Biochemist: The target is a flavodoxin-like domain-containing protein from Actinomycetota.

Its sequence: MRILVAVATRHGATREIAENIATAATSALTDAGVWSEVEVRDASLVTSTDGFDAVVVGSAVYMGHWLDPATKFAEAFEVELRRVPVWVFSSGPVGDRDHPTDEPAGAADMVMRLGARGHRLFGGKIDRHALRLPERAMVAALRVKDGDYRDWPSIRAWGREIGMSLAKAEVAGSAS

The starting minibinder: MELTPFAKEVLEYFEKKKEKVEALGDEEALERFEIFYKLAEKFIKEGDNEMLDFVYDLFRIFMNQLF

Backbone model:
């Protein structure tokens, strides 16, 4: 079982989410006795999806949309991606577990375009030490707590769900 | 002045949430909501999409903390 996790990120936080999904999916496949190789790659660096049995595509959201590398990846490989199991995720300031109606505008389009089996919106990270002076002043004036809003248990549970789904499909195919 | 699709999204989201914030009966929360709204309008007028995106991110965190 070879899985590609293609990710677009601005500051690395979304790539960390992709890595945790990959690790959790690998763990679930191993527990089911299914050999796997899960690769995390920057979406801009993927030149082919050949040889992957499943794909996860994720992007940080900027101005309500996926980053260009992720959109371009989906457009370039749409035909190939519709022929394998695909999951998509977005990362924003807060996740869909707490606010399920706050999905980015582009998420539904990506689900439909790729025939994705699932979509999640995960919380992001606001690192005070990476903020510029006007941004820090605004955080203080608005009395908003900055920090890491990534729900690691939910991210890992979703990765396990993907792995378990793929393990069930592999076992069923082997039985025939 | 022509609103970008993103500016329209931000303002629509703020208007959608305004009734919910008012229903709390929390004067501090309403005051903070009004500051968010004024800042969003300021950055829309200035064409500062990067700061508008940041205000929108902070507003979503603010809403999550209230509810």
């Amino acid at each position: 079982m070879r899985i590609l996790v293609a990710v677009a990120t601005r500051h690395g936080a979304t790539r960390e989410i992709a890595e945790n999904i990959a690790t959790a999916a690998t763990s679930a496949l191993t527990d089911a006795g299914v050999w796997s190789e899960v690769e995390v790659r920057d979406a801009s660096l993927v030149t082919s999806t050949d040889g992957f049995d499943a794909v996860v595509v994720g992007s940080a959201v900027y101005m309500g949309h996926w980053l260009d590398p992720a959109t371009k990846f989906a457009e370039a490989f749409e035909v190939e991606l519709r022929r394998v199991p695909v999951w998509v995720f977005s990362s924003g300031p807060v996740g869909d577990r707490d606010h399920p109606t706050d999905e980015p505008a582009g998420a539904a389009d990506m689900v439909m375009r790729l025939g994705a089996r699932g979509h999640r919106l995960f919380g992001g990270k606001i690192d005070r030490h990476a903020l510029r002076l006007p941004e820090r002043a605004m955080v203080a004036a608005l009395r908003v707590k900055d920090g890491d809003y990534r729900d690691w248990p939910s991210i890992r549970a979703w990765g396990r769900e993907i792995g378990m789904s793929l393990a069930k499909a592999e076992v069923a195919g082997s039985a025939s | 002045m022509e609103l970008t699709p993103f500016a329209k999204e931000v303002l629509e989201y703020f208007e959608k949430k305004k009734e919910k914030v008012e229903a709390l009966g929390d004067e501090e929360a309403l005051e903070r909501f009004e500051i968010f709204y004024k800042l969003a309008e300021k950055f829309i007028k200035e064409g500062d999409n990067e700061m508008l995106d940041f205000v929108y991110d902070l507003f979503r965190i603010f809403m999550n903390q209230l509810f």

All structures and binding effects here are predictions from modelled interfaces, not measurements.

With valine in place of the binder's Phe54, where does the mutant land relative to the start?

Structural biologist: Below it, in the predictions. Phe54, on helix 3, lies against the target's Leu131, Glu135, Met138 and Val139. With valine, no reliable binding arrangement emerges, perhaps because it is too small to cover that largely nonpolar patch. Phenylalanine stays.

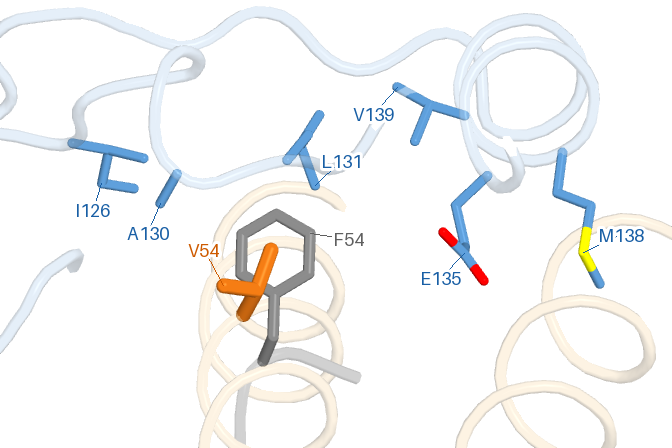
Valine in place of binder Phe54 near target Leu131, Met138 and Val139, with the old side chain gray, the new one orange and target residues blue. These views use one predicted model apiece and draw its polar contacts as dashes; the text follows the consensus of the predictions, so the two can differ.

Biochemist: Arginine in place of the binder's Glu31: better, worse or a tie?

Structural biologist: A predicted tie. Glu31, on helix 2, only grazes the target's Arg143, and arginine finds no lasting partner, which may be why reversing the charge matters little. The mutation isn't kept.

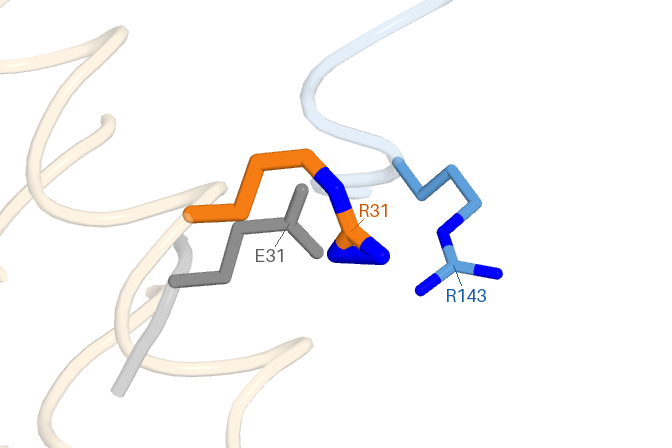
Arginine in place of binder Glu31, with target Arg143.

Biochemist: Do tyrosine in place of Asn64 and glutamate in place of Gln65 strengthen the binder's hold?

Structural biologist: Yes, predicted binding strengthens. At the end of helix 3, Tyr64 gives up asparagine's hydrogen bond to target His99, keeps contact with Val94 and reaches Tyr149. Glu65 hydrogen-bonds to that same Tyr149, which glutamine only brushed, and binder Lys20 gains a salt bridge to target Asp98. Either mutation could be responsible, and both carry forward.

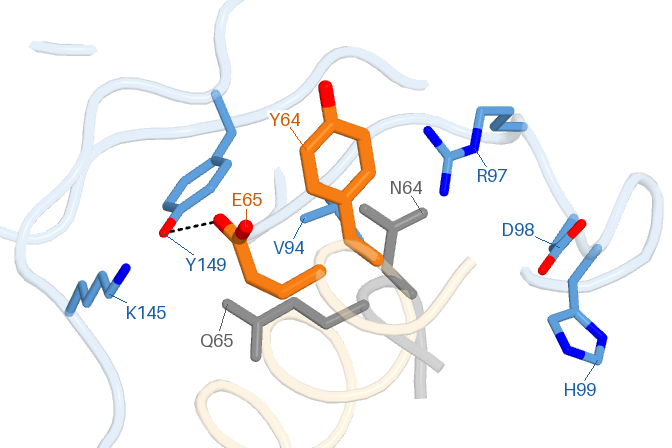
Tyrosine and glutamate in place of binder Asn64 and Gln65, with target Val94, His99 and Tyr149.

Biochemist: Does the binder lose affinity with arginine in place of Lys16?

Structural biologist: No, predicted affinity is preserved. Lys16, on helix 1, scarcely reaches target His99, and arginine makes no stable contact. A salt bridge appears between binder Arg60 and target Asp102, without a net benefit, so lysine stays.

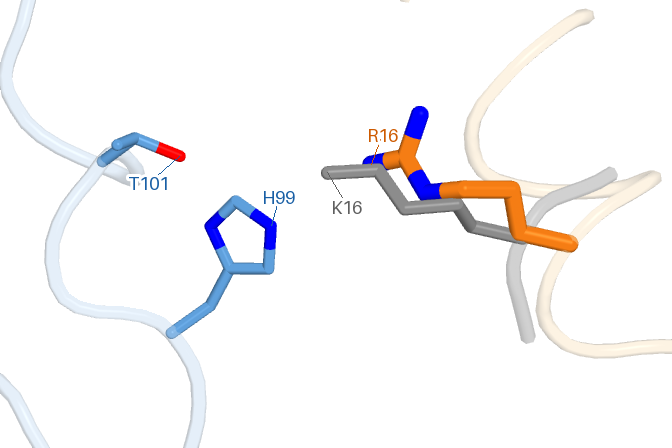
Arginine in place of binder Lys16, with target His99 and Thr101.

Biochemist: Does lysine in place of the binder's Leu39 strengthen or weaken the complex?

Structural biologist: It strengthens it in the predictions, and is kept. Leu39, on helix 2, touches the target's Met138 and Leu142. Lysine retains Met138, plausibly through its long hydrocarbon stem, while binder Val55 picks up Leu142. The salt bridge from binder Lys20 disappears, so the contacts don't readily explain the gain.

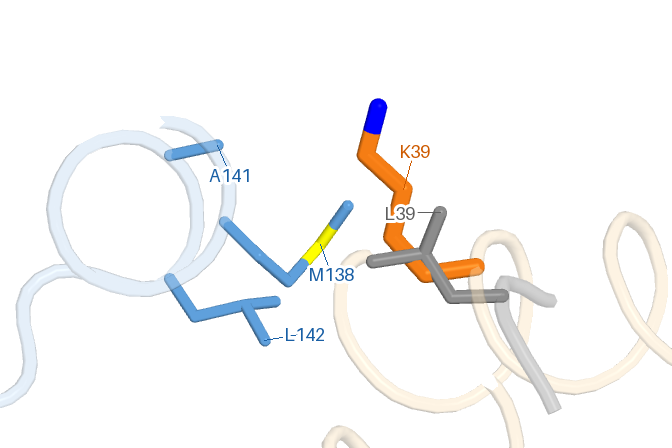
Lysine in place of binder Leu39, with target Met138 and Leu142.

Biochemist: What's the verdict on glutamine in place of both Arg32 and Arg60 in the binder?

Structural biologist: Detrimental to predicted binding. On helix 2, Gln32 still hydrogen-bonds to target Leu142 and Arg143, but no longer lies along Arg143. On helix 3, Gln60 keeps target Pro93 but, being neutral, loses the salt bridge to Asp102. Binder Glu31 also loses a bridge to target Arg143. I can't apportion the blame, and both arginines stay.

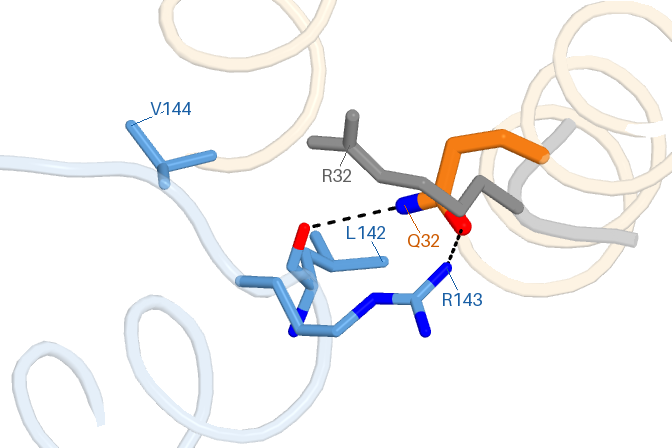
Glutamine in place of binder Arg32, with target Leu142, Arg143 and Val144.

Biochemist: Take tyrosine in place of Lys17, arginine in place of Phe54 and aspartate in place of Tyr64. Where does that binder land against the best design so far?

Structural biologist: Far below it in the predictions, with no dependable placement on the target. Originally, Lys17 on helix 1 pairs with target Asp98, Phe54 covers the patch around target Met138, and Tyr64 meets target Val94, Arg97 and Tyr149. Swapping both rings for charges probably spoils packing, though no mutation is isolated. None is kept.

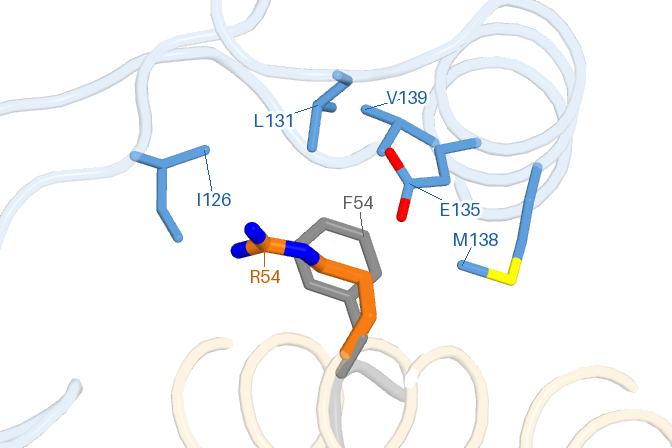
Arginine in place of binder Phe54, with target Leu131, Glu135, Met138 and Val139.

Biochemist: How would you tag methionine in place of the binder's Asp57 with tyrosine in place of Arg60: better, worse or tied?

Structural biologist: Worse, by prediction. Both helix 3 positions still touch target Pro93, with methionine adding target Ile126 and tyrosine adding Val94. But the salt bridge to target Asp102 goes, as does binder Glu65's hydrogen bond to target Tyr149. The extra packing apparently doesn't repay those losses, and the pair is dropped.

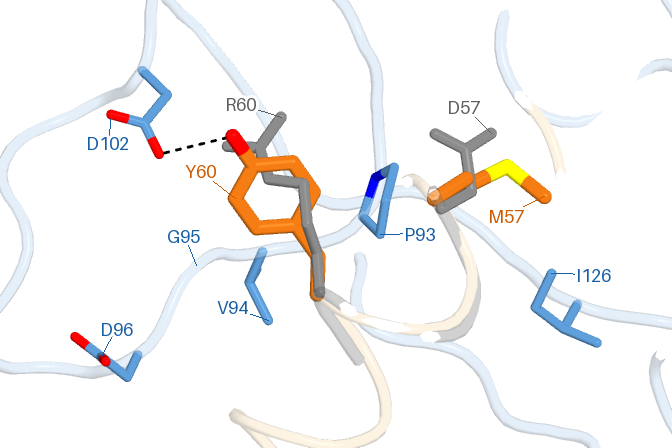
Methionine and tyrosine in place of binder Asp57 and Arg60, with target Pro93, Val94, Asp102 and Ile126.

Biochemist: Does isoleucine in place of Phe6 tighten the binder's grip?

Structural biologist: No, modelled binding gets weaker. Either side chain reaches target Met63 from helix 1, but contacts shift elsewhere. Hydrogen bonds form to target His65 and Asp102, while binder Glu50 loses its salt bridge to target Arg132 and packing thins at target Ile126 and Tyr149. The ring may help seat the whole binder, and it stays.

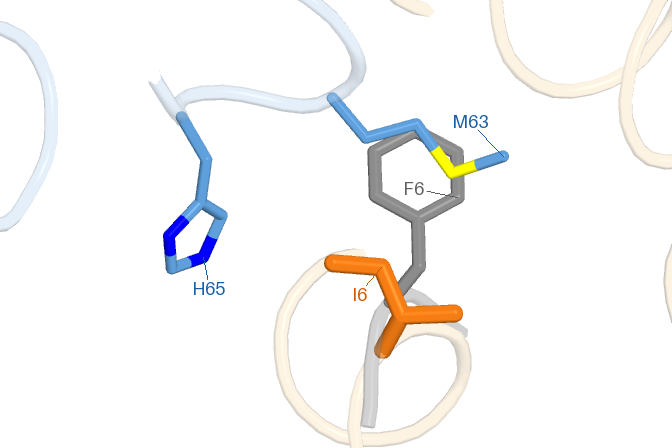
Isoleucine in place of binder Phe6, with target Met63 and His65 and the old binder overlaid on the new pose.

Biochemist: Does histidine in place of Phe54 cost the binder affinity?

Structural biologist: Yes, a great deal of predicted affinity is lost. Phenylalanine's packing around target Met138 and Val139 gives way to no convincing complex. Histidine is also a ring, but probably too small and polar for this patch. It isn't kept.

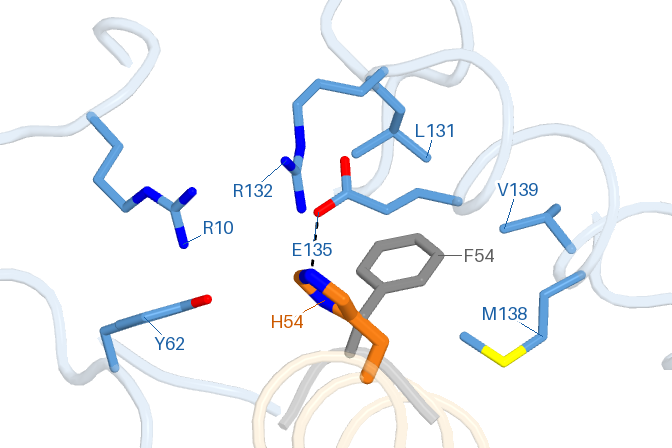
Histidine in place of binder Phe54, with target Leu131, Glu135, Met138 and Val139.

Biochemist: Suppose the binder has aspartate in place of Asn49, phenylalanine in place of Leu52 and asparagine in place of Asp57. Is the complex stronger or weaker?

Structural biologist: It is expected to be stronger, and all three helix 3 mutations carry forward. Phe52 reaches target Met63, whereas leucine has no consistent contact. Asp49 and Asn57 keep their predecessors' contacts with target Met63 and Pro93, respectively, and binder Glu50 gains a backbone hydrogen bond to target Tyr62. Aromatic rings pack well against methionine, but Phe52's share can't be separated out.

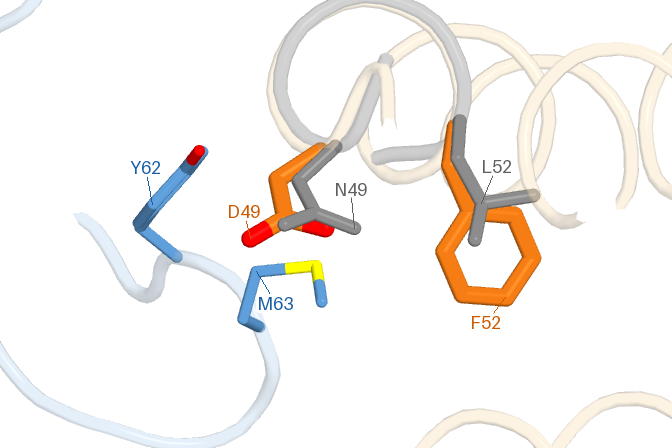
Aspartate and phenylalanine in place of binder Asn49 and Leu52, with target Tyr62 and Met63.

Biochemist: Your verdict on aspartate in place of the binder's Arg32 with glutamine in place of Tyr56?

Structural biologist: Severely detrimental in the predictions, and neither is kept. Arg32 hydrogen-bonds to the target backbone at Leu142 and Arg143, while Tyr56, on helix 3, touches and hydrogen-bonds to target His99. The mutant has no trustworthy pose, perhaps because the shorter side chains can't reach those partners. Either could be responsible.

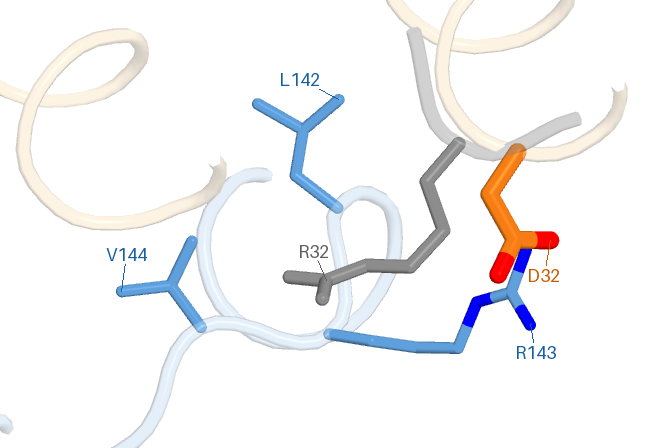
Aspartate in place of binder Arg32, with target Leu142 and Arg143 and the mutant overlaid on the earlier pose.

Biochemist: Where does tyrosine in place of the binder's Phe54 land against the best design so far?

Structural biologist: Far below it, by prediction, so it is dropped. Tyrosine touches the same four target residues, but other binder positions lose contacts with target Tyr62, Leu142 and Arg143. Burying the added hydroxyl may be costly, though the contacts don't fully explain so large a fall.

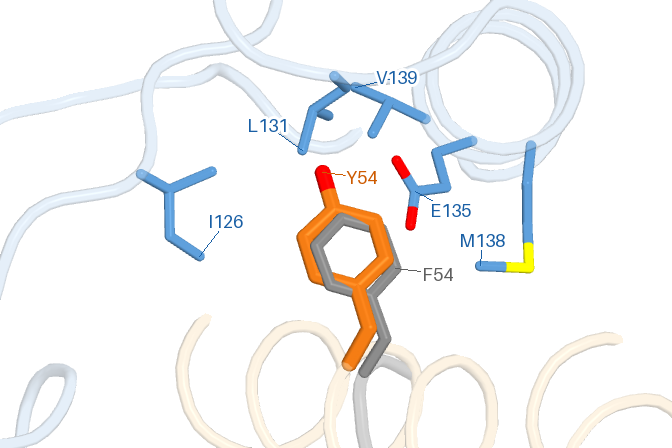
Tyrosine in place of binder Phe54, with target Leu131, Glu135, Met138 and Val139.

Biochemist: Glutamine in place of the binder's Lys17 and tyrosine in place of Lys39: better, worse or a tie?

Structural biologist: Much worse in the models, which settle on no credible arrangement. Glutamine can't reproduce Lys17's salt bridge to target Asp98, and tyrosine may be too bulky where Lys39 meets target Met138. Their effects aren't separable, and both lysines stay.

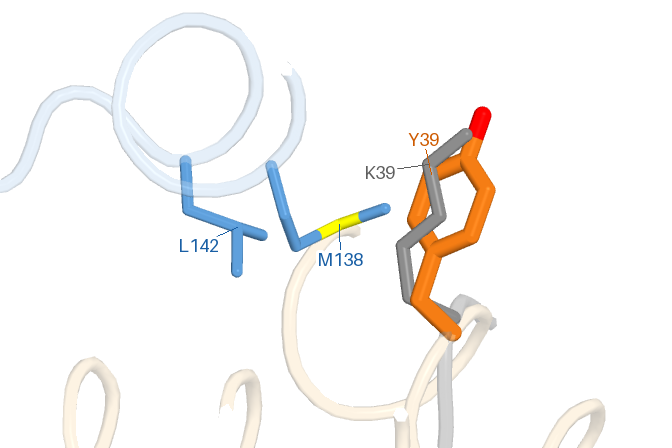
Tyrosine in place of binder Lys39, with target Met138 and Leu142 and the mutant overlaid on the earlier pose.

Biochemist: Does serine in place of Ile35 strengthen the binder's hold?

Structural biologist: Yes, computed binding strengthens, and serine is kept. Ile35, on helix 2, rests against target Leu142, which serine merely skims. Binder Glu65 gains packing against target Tyr149, but a salt bridge and a hydrogen bond vanish elsewhere. The contacts leave this gain unexplained.

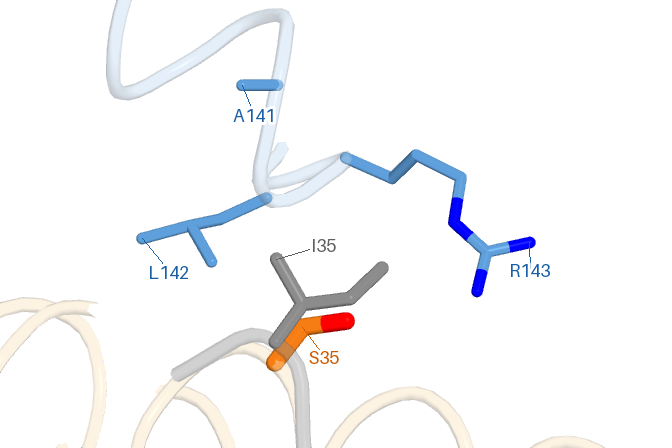
Serine in place of binder Ile35, with target Ala141, Leu142 and Arg143.

Biochemist: Does the binder lose affinity with arginine in place of Phe54, leucine in place of Arg60 and tyrosine in place of Ile61?

Structural biologist: Yes, predicted affinity falls sharply. Arg54 gains a salt bridge to target Glu135 and a hydrogen bond to His11, but abandons Leu131 and Val139. Further along helix 3, Leu60 adds target Gly95, and Tyr61 hydrogen-bonds to the target backbone at Gly92 and Gly124. New polar bonds apparently can't replace the nonpolar packing, though any of the three could contribute. None is kept.

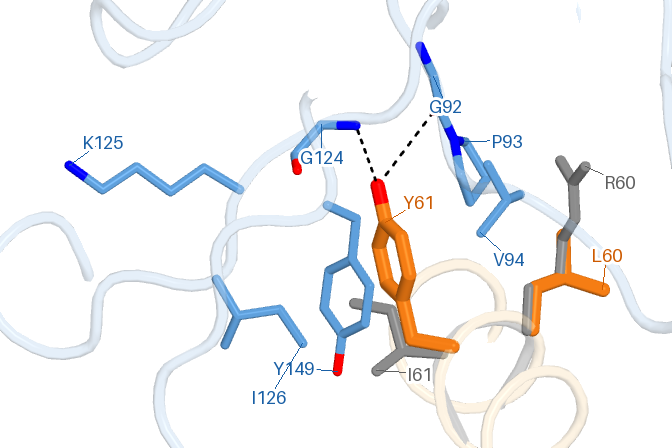
Leucine and tyrosine in place of binder Arg60 and Ile61, with target Gly92, Pro93, Gly124 and Ile126.

Biochemist: Does glutamate in place of the binder's Asp53 strengthen or weaken the complex?

Structural biologist: It is predicted to weaken it greatly. This helix 3 position keeps its contacts with target Tyr62 and Met63 but loses its salt bridge to Arg10, and binder Phe52 comes off Met63. The charge is unchanged, so the extra length probably disturbs the fit. Aspartate stays.

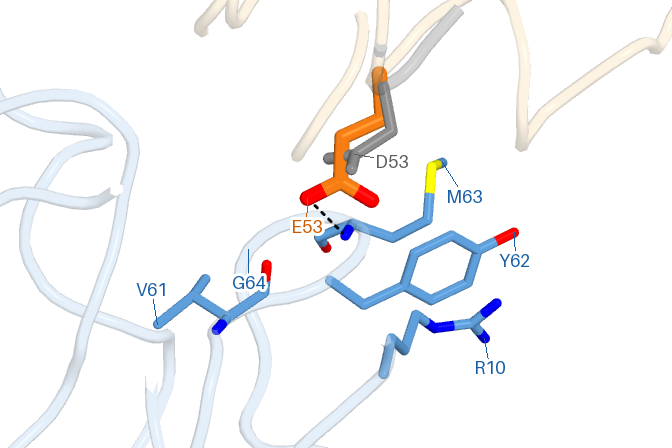
Glutamate in place of binder Asp53, with target Arg10, Tyr62 and Met63.

Biochemist: Which design is best overall?

Structural biologist: The one carrying Ser35, Lys39, Asp49, Phe52, Asn57, Tyr64 and Glu65, predicted to bind far better than the start.

Its sequence: MELTPFAKEVLEYFEKKKEKVEALGDEEALERFESFYKKAEKFIKEGDDEMFDFVYNLFRIFMYELF

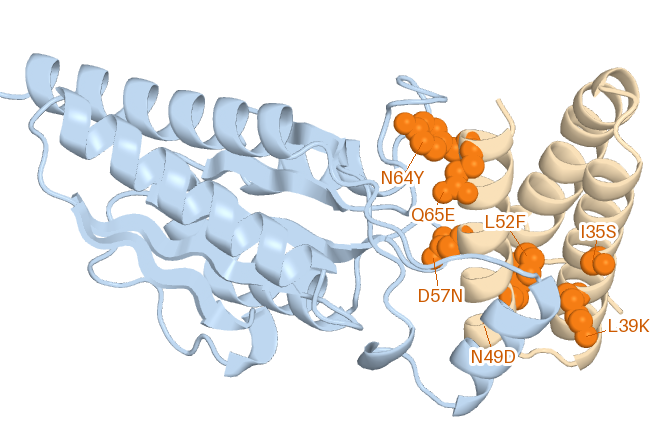
The final complex, with the target pale blue, the binder pale orange and side chains that differ from the start as orange spheres.

Biochemist: What does this target want from a binder?

Structural biologist: The predictions favor an interface carried by binder helix 3, with Phe54 on the target's Leu131, Met138 and Val139, and a short acid, Asp53, beside target Arg10. They also favor the binder's Phe6 ring against target Met63 and, on helix 2, Ser35 and Lys39 over their nonpolar predecessors. Combined mutations suggest, less firmly, that the binder benefits from Phe52 at target Met63, Tyr64 and Glu65 at target Tyr149, and long arginines at positions 32 and 60. The predictions argue against shrinking or adding polarity to binder position 54, lengthening position 53, or assuming that extra contacts mean tighter binding.